Target, a SnoaL-like domain-containing protein from Actinomycetes: MTSQDDVALVLGAYEAWERGDIDAAVAPMHPDIVWIEPEEFPMRGERRGPAAVHEYLDASRKGWREMRSQRRASVVGDTVEIAHHLEGVLLDGTPNTVDVVDVFTVRDGQVVRMEAYCR

Starting binder, a 63-residue minibinder: MSIEEQAKNNEELKELFIILYNASLGSPSIRKRFKAIIDKDYSPEEAFDRLKELLEYVKEENK

This is the structural model for those sequences.
């Protein structure tokens, strides 16, 4: 498994999330995945396991009426870092733009950890 | 009961919560205000009013 295979795995999950396929988005996750949102976010804290992550990702995706997702991936040590840019309109038509960094740890073709940071 | 827990049982409140959550990801000022609301125990009516007020703030900030 190469670093580029890890990047492709992670980017595929973002593409799935963008189209609303949350089952596909969590498919590469290890059963013991740890998913961490930063303290300054309203839905902050640690989630464990693909089911808890599925719930979070589904909620976050459903808030957008129209959205474009742009990803820039880089490899930093044994992590894949994604600069994630979102822009579009929320359910009520309010324009919205998001910039965050998501840091993924991949082991043996499975995502074992994600930690998000405010840009 | 937290607003987050109340939102699970109220579709109108849930929609407001999801909108504001996504708006908060893009703005430190909205994040701070949203956290201040969700960290308190409110009656259902008060929770709805506070979130609607925040949504109006969000709309003004995005104009």

The site comprised the target's Glu39–Arg44 loop, a helical stretch around Tyr56 and Ser60, and the strands and loop from Leu90 to Val98. The binder met it mainly through its second and third helices. All structures and binding effects described here were computed, not measured, and may be mistaken.

The first variant combined p.Glu4Arg, p.Tyr21Arg, p.Ala23Pro and p.Gly26Leu. Tyr21 had packed against the target's Pro42, Met43 and Tyr56, hydrogen-bonding to the last, while the other three only grazed the target. The variant ranked far lower than the start and had no reliable pose. A charge in an apolar patch and a proline within helix 2 were both plausible causes.

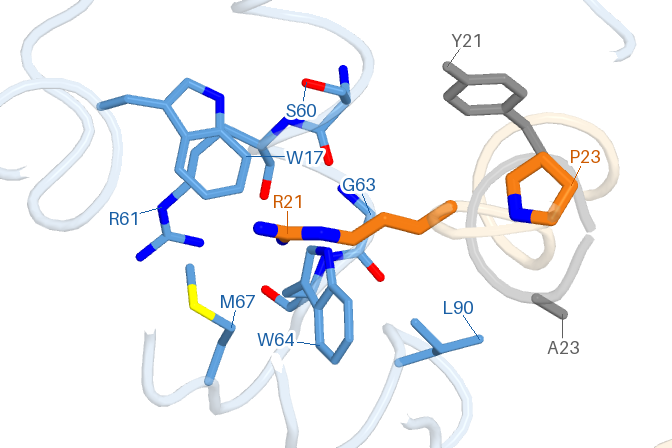
Swaps p.Tyr21Arg and p.Ala23Pro, overlaid on the earlier pose near the target's Ser60, Trp64 and Leu90, with old side chains gray, new ones orange and target residues blue. The close-ups each come from a single predicted structure, whose polar contacts are dashed; the description keeps to bonds found in a majority of the models.

In p.Ile38Val with p.Asn62Leu, the isoleucine had rested on the target's Pro42 and the asparagine had hydrogen-bonded to the backbone of its Pro95. The ranking was essentially unchanged, so the start remained the running best. Val38 scarcely reached Pro42, and Leu62 lay against the target's Thr94, perhaps offsetting the lost bond.

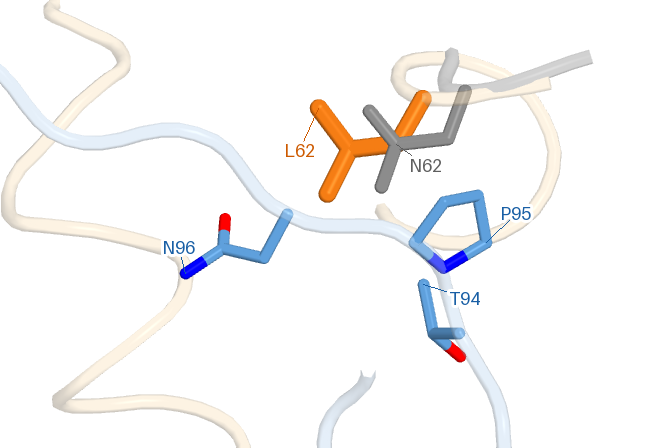
Swap p.Asn62Leu beside the target's Thr94, Pro95 and Asn96.

The pair p.Tyr21Ile and p.Arg31Ile replaced the ring on the target's Pro42, Met43 and Tyr56 and an arginine lying along its Glu40 and Phe41. A weaker binder was expected, and its placement was uncertain. Short, branched side chains may have been unable to span either surface.

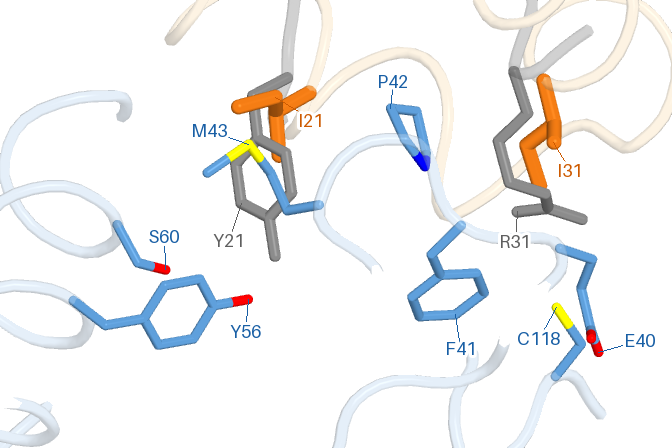
Swaps p.Tyr21Ile and p.Arg31Ile with the target's Glu40–Met43 and Tyr56.

Next, p.Tyr21Phe removed the hydroxyl from that ring, whose hydrogen bond had gone to the target's Tyr56, while p.Asn62Leu gave up the bond to its Pro95. The variant ranked higher and became the running best. Phe21 packed against the target's Met43, Tyr56, Ala59 and Ser60, and Leu62 against its Thr94. Because Leu62 had earlier appeared in a neutral variant, the likelier contributor was the fully apolar ring, though it was never tested alone.

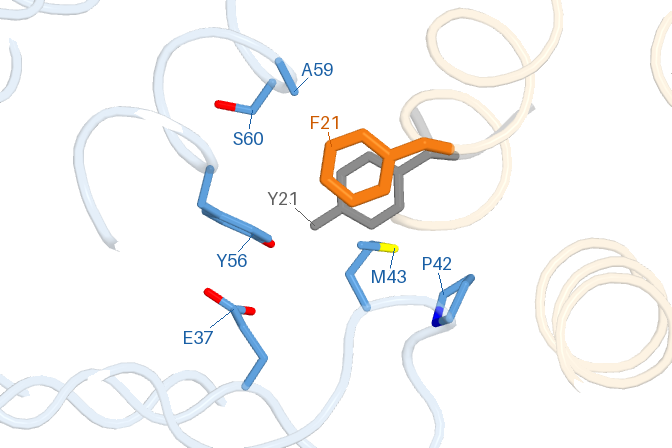
Swap p.Tyr21Phe among the target's Pro42, Met43, Tyr56, Ala59 and Ser60.

On this background came p.Ile19Val and p.Lys35Trp. Ile19 had covered the target's Leu90, Leu91 and Asp92, and Lys35 had bonded to the backbone of its Glu39 while lying against its like-charged Arg44. The pair was predicted to impair binding greatly. Val19 no longer reached Asp92, and Trp35 spread over the target's Phe41, Pro42 and Arg44 without the hydrogen bond. Added bulk and relief of repulsion apparently could not repay those losses.

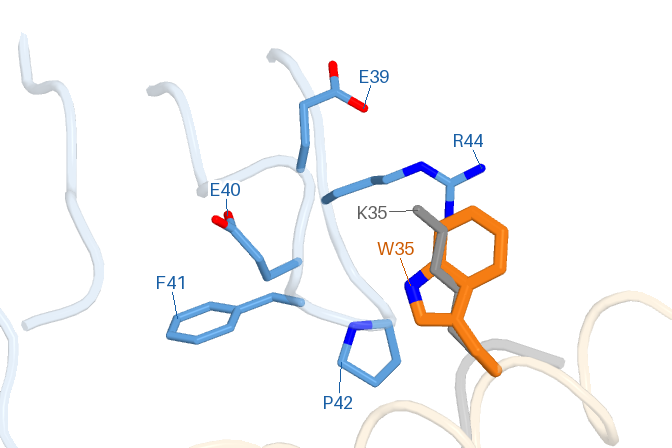
Swap p.Lys35Trp against the target's Glu39, Phe41, Pro42 and Arg44.

The swaps p.Ile18Arg and p.Arg31Phe altered residues that had touched the target's Lys62 and Glu40–Pro42, respectively. This variant ranked far lower, with no dependable pose. Arg18 may have been repelled by that lysine, and Phe31 offered no positive charge to the acidic loop.

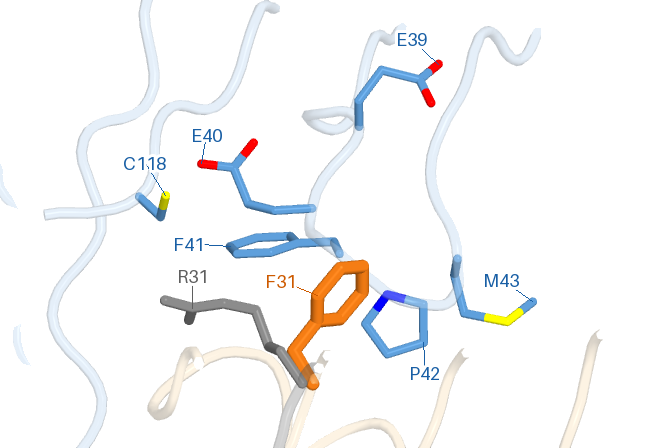
Swap p.Arg31Phe, overlaid on the earlier pose beside the target's Glu40, Phe41 and Pro42.

Another variant paired p.Asn22Gln with p.Ile38Leu. Asn22 had touched the target's Ser60 and hydrogen-bonded to its Trp64 and Asn96, and Ile38 had sat on its Pro42. A much weaker binder was expected. Yet Gln22 kept both bonds, added one to the Ser60 backbone and reached the target's Gly63 and Leu90, while Leu38 stayed on Pro42. The contacts did not explain the decline.

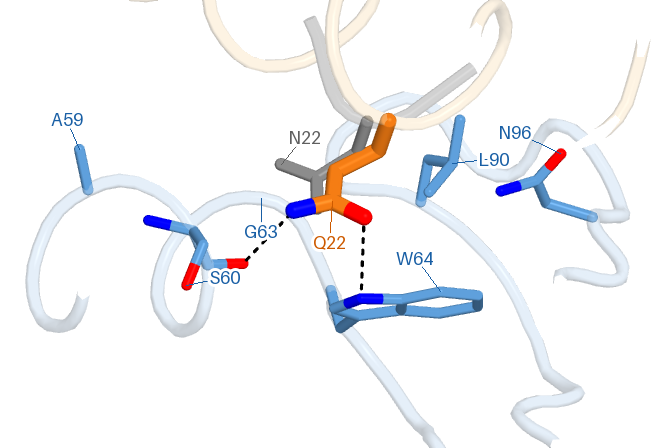
Swap p.Asn22Gln among the target's Ser60, Gly63, Trp64, Leu90 and Asn96.

With p.Phe17Tyr and p.Arg31Gln, the affected contacts were to the target's Met43 and Glu40–Pro42. The variant ranked lower. Tyr17 still met Met43, but Gln31 lost Glu40, and the binder's Glu15 left the target's Leu91. A shorter, neutral residue at 31 probably suited the acidic loop less well.

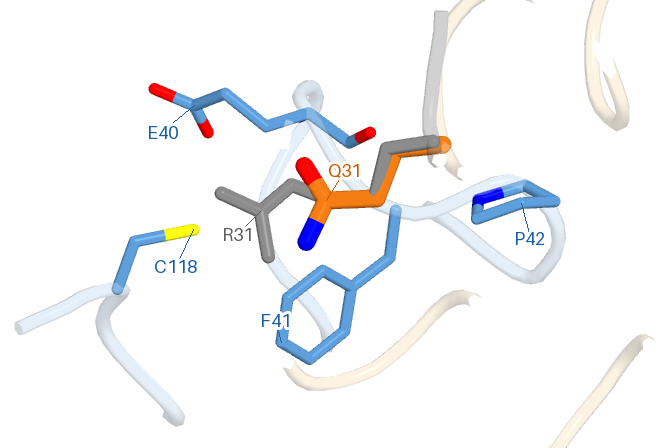
Swap p.Arg31Gln near the target's Glu40, Phe41 and Pro42.

Four swaps followed: p.Glu4Gly, p.Phe17Trp, p.Ile19Asn and p.Asp39Gly. Glu4 and Phe17 had contacted the target's Met43, Ile19 its Leu90–Asp92, and Asp39 had formed a salt bridge with its Arg44. Predicted binding was severely impaired, and no pose could be trusted. A polar residue against the leucines and removal of the bridge could each have contributed.

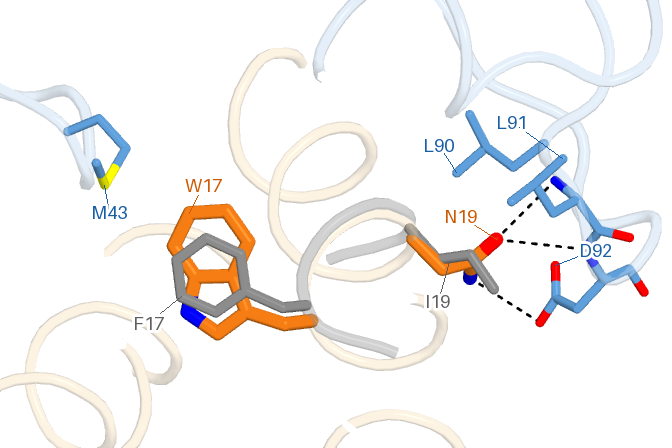
Swaps p.Ile19Asn and p.Phe17Trp with the target's Met43, Leu90, Leu91 and Asp92.

The set p.Phe34Leu, p.Asp39Thr, p.Lys59Glu and p.Leu62Tyr changed residues that had, in order, packed on the target's Pro42, bridged to its Arg44, brushed its Asp92 and Thr94, and rested on Thr94. It ranked far lower. Leu34 kept Pro42 and Tyr62 added the target's Pro95, but Thr39 made no lasting contact and Glu59 approached the like-charged Asp92. Poorer charge pairing was a likely cause.

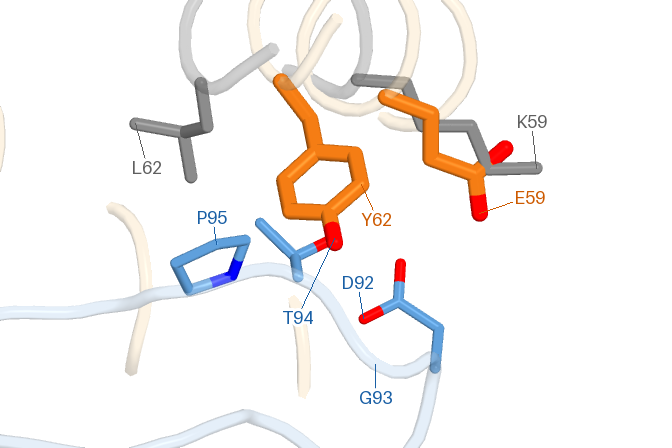
Swaps p.Leu62Tyr and p.Lys59Glu by the target's Asp92, Thr94 and Pro95, with the old binder overlaid on the new pose.

In p.Asp39Glu with p.Leu62Tyr, the old residues had engaged the target's Arg44 and Thr94. The expectation was a weaker binder. Glu39 preserved the salt bridge and Tyr62 again reached the target's Pro95, although the binder's Ile18 lost the target's Lys62. The larger side chains may have shifted the fit.

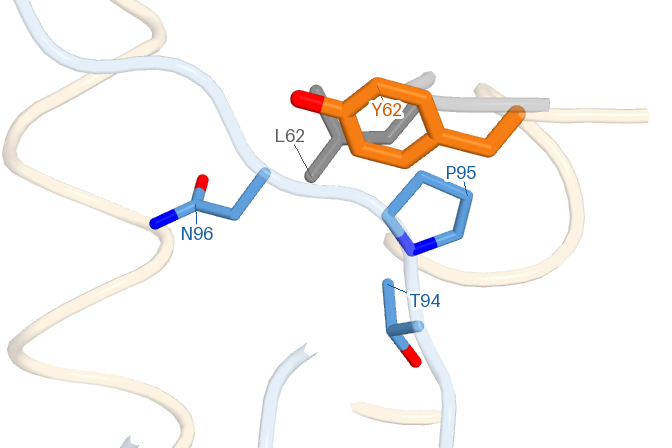
Swap p.Leu62Tyr alongside the target's Thr94, Pro95 and Asn96.

The swaps p.Ile18Tyr and p.Asp39Ser replaced the partners of the target's Lys62 and Arg44. Together they were predicted to impair binding. Tyr18 settled on the target's Ala59, whereas Ser39 found no stable partner and the binder's Lys35 stopped packing against Arg44. The weakened hold on that arginine seemed the likelier cost.

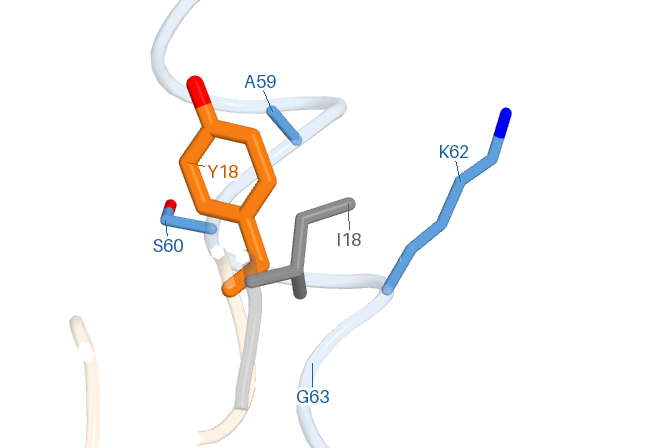
Swap p.Ile18Tyr near the target's Ala59, Ser60 and Lys62.

Then p.Ile18Tyr was combined with p.Asn22Gln, at positions that had touched the target's Lys62 and its Ser60, Trp64 and Asn96. This variant ranked higher and became the running best. Tyr18 covered both Ala59 and Lys62 of the target, and Gln22 added a bond to the Ser60 backbone while keeping those to Trp64 and Asn96. Each swap had appeared in a lower-ranked variant, so either its earlier companion had been costly or these neighbours, one helical turn apart, worked best together.

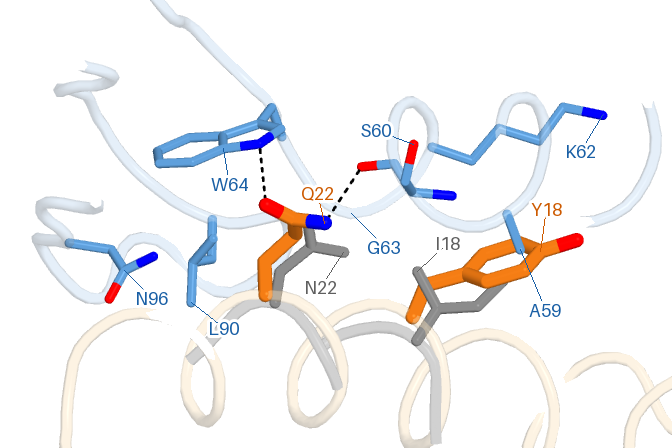
Swaps p.Asn22Gln and p.Ile18Tyr with the target's Ala59, Ser60, Lys62, Trp64 and Asn96.

For p.Lys14Glu and p.Gly26Ser, the lysine had lacked a steady contact and the glycine had only skimmed the target's Thr97 and Val98. Predicted binding hardly moved, and neither swap was kept. Glu14 stayed free and Ser26 hydrogen-bonded to the target's Asn96, a gain possibly cancelled by lost packing on its Met43 and Ser60.

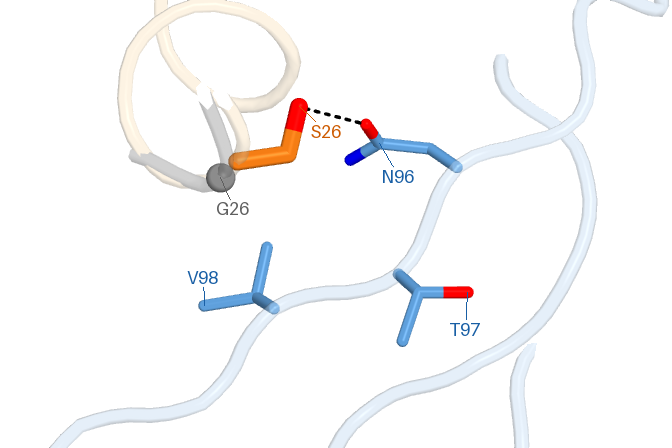
Swap p.Gly26Ser beside the target's Asn96, Thr97 and Val98.

A further variant carried p.Glu4Gln, p.Leu20Ile, p.Ser27His and p.Lys59Arg. Glu4 had packed on the target's Met43, Lys59 had brushed its Asp92 and Thr94, and the other two had no persistent contact. The set was predicted to improve binding and became the running best. Arg59 formed a salt bridge with Asp92 and His27 a hydrogen bond with the target's Asn96, while Gln4 only grazed Met43 and Ile20 stayed off the interface. The new polar links offered a plausible explanation, though no swap was isolated.

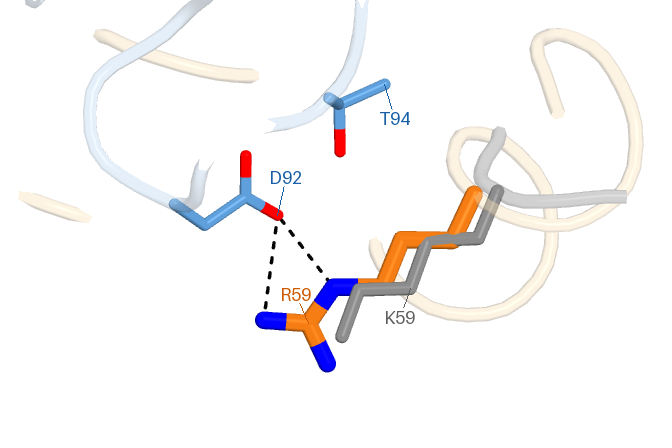
Swap p.Lys59Arg with the target's Asp92 and Thr94.

The pair p.Ile19Leu and p.Gln22Arg altered the packing on the target's Leu90–Asp92 and the bonds to its Ser60, Trp64 and Asn96. It ranked far lower and could not be placed reliably. Arginine, longer and unable to accept hydrogen bonds through its side chain, may not have fitted the amide's niche, and leucine's different branching may also have mattered.

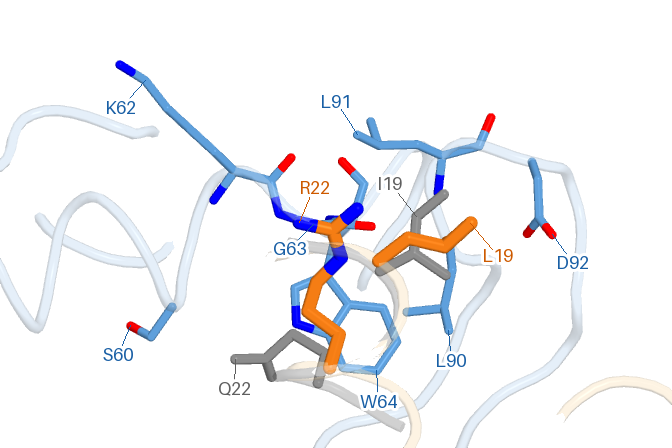
Swaps p.Gln22Arg and p.Ile19Leu, overlaid on the earlier pose near the target's Ser60, Trp64, Leu90 and Leu91.

Neither residue replaced in p.Glu11Pro with p.Lys14Glu had held a steady target contact. The variant was expected to be a weaker binder. Pro11 remained clear of the target, and Glu14 just reached its Lys62. Since Glu14 had been tolerated before, disturbance of helix 2 by proline was the likelier reason.

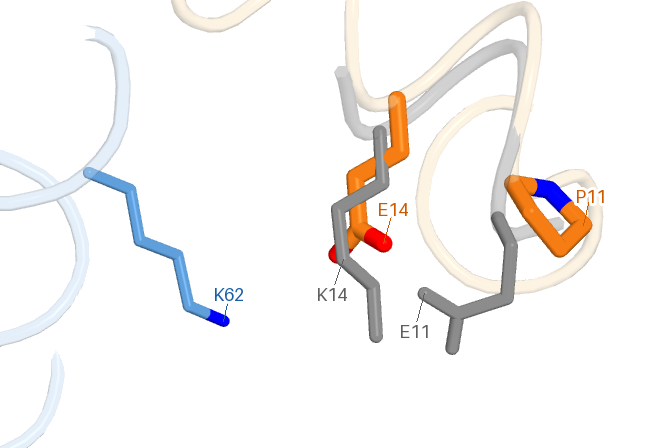
Swaps p.Lys14Glu and p.Glu11Pro near the target's Lys62.

In p.Phe21Trp with p.Ile38Val, the ring had lain on the target's Met43, Tyr56, Ala59 and Ser60, and the isoleucine on its Pro42. The variant ranked about level with the running best and was not adopted. Trp21 kept the same partners and Val38 moved to Met43, suggesting room for a larger ring but no evident reward.

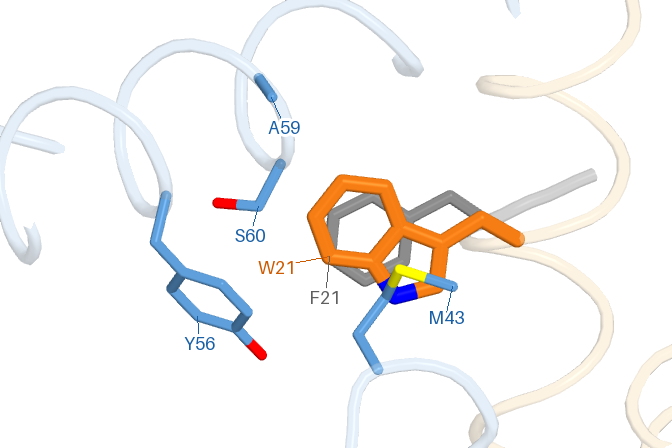
Swap p.Phe21Trp among the target's Met43, Tyr56, Ala59 and Ser60.

The swaps p.Lys8His and p.Arg31Trp replaced a lysine salt-bridged to the target's Glu55 and the arginine along its Glu40–Pro42. A far weaker binder was expected. His8 made no lasting contact, Trp31 lost Glu40, and the binder's Phe17 and Gln22 left the target's Met43 and Ser60, respectively. Removing two positive charges from beside acidic residues probably loosened the interface.

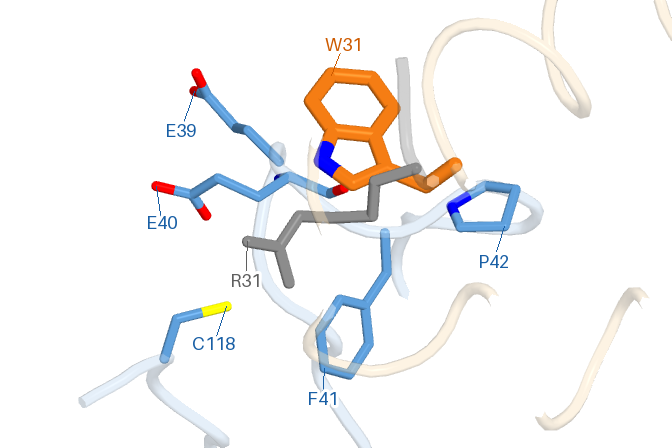
Swap p.Arg31Trp against the target's Glu40, Phe41 and Pro42.

The best design overall carried p.Glu4Gln, p.Ile18Tyr, p.Leu20Ile, p.Tyr21Phe, p.Asn22Gln, p.Ser27His, p.Lys59Arg and p.Asn62Leu. It ranked far higher than the start, with a confidently modelled interface.

Final sequence: MSIQEQAKNNEELKELFYIIFQASLGHPSIRKRFKAIIDKDYSPEEAFDRLKELLEYVREELK

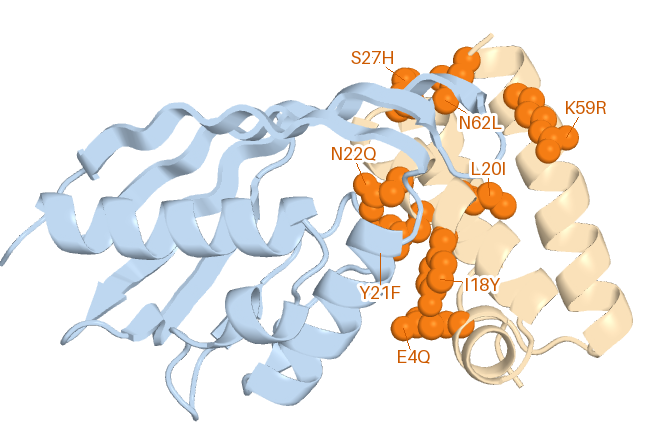
The final complex, with the target pale blue, the binder pale orange and side chains differing from the start as orange spheres.

The predictions favored an unbroken helix 2 presenting an apolar aromatic ring at 21 to the target's Met43 and Tyr56, isoleucine at 19 to its Leu90 and Leu91, and tyrosine at 18 to its Ala59 and Lys62. Alongside that tyrosine, they favored glutamine at 22, bonded to the target's Ser60, Trp64 and Asn96. The binder's Phe17, Leu25, Phe34 and Ile38 completed the packing on the target's Phe41–Met43, and its Leu62 covered the target's Thr94.

Around this core, the predictions favored complementary polar partners: binder Lys8 for target Glu55, Arg31 near Glu40, Lys35 for the Glu39 backbone, Asp39 for Arg44, Arg59 for Asp92 and His27 for Asn96. Every variant that replaced Ile19, Arg31 or Asp39 of the binder ranked lower, although always with other swaps present. On the same qualified evidence, the features to avoid were proline in helix 2, arginine at 18, 21 or 22, an acid facing the target's Asp92, and bulky rings in place of the charged residues on helix 3.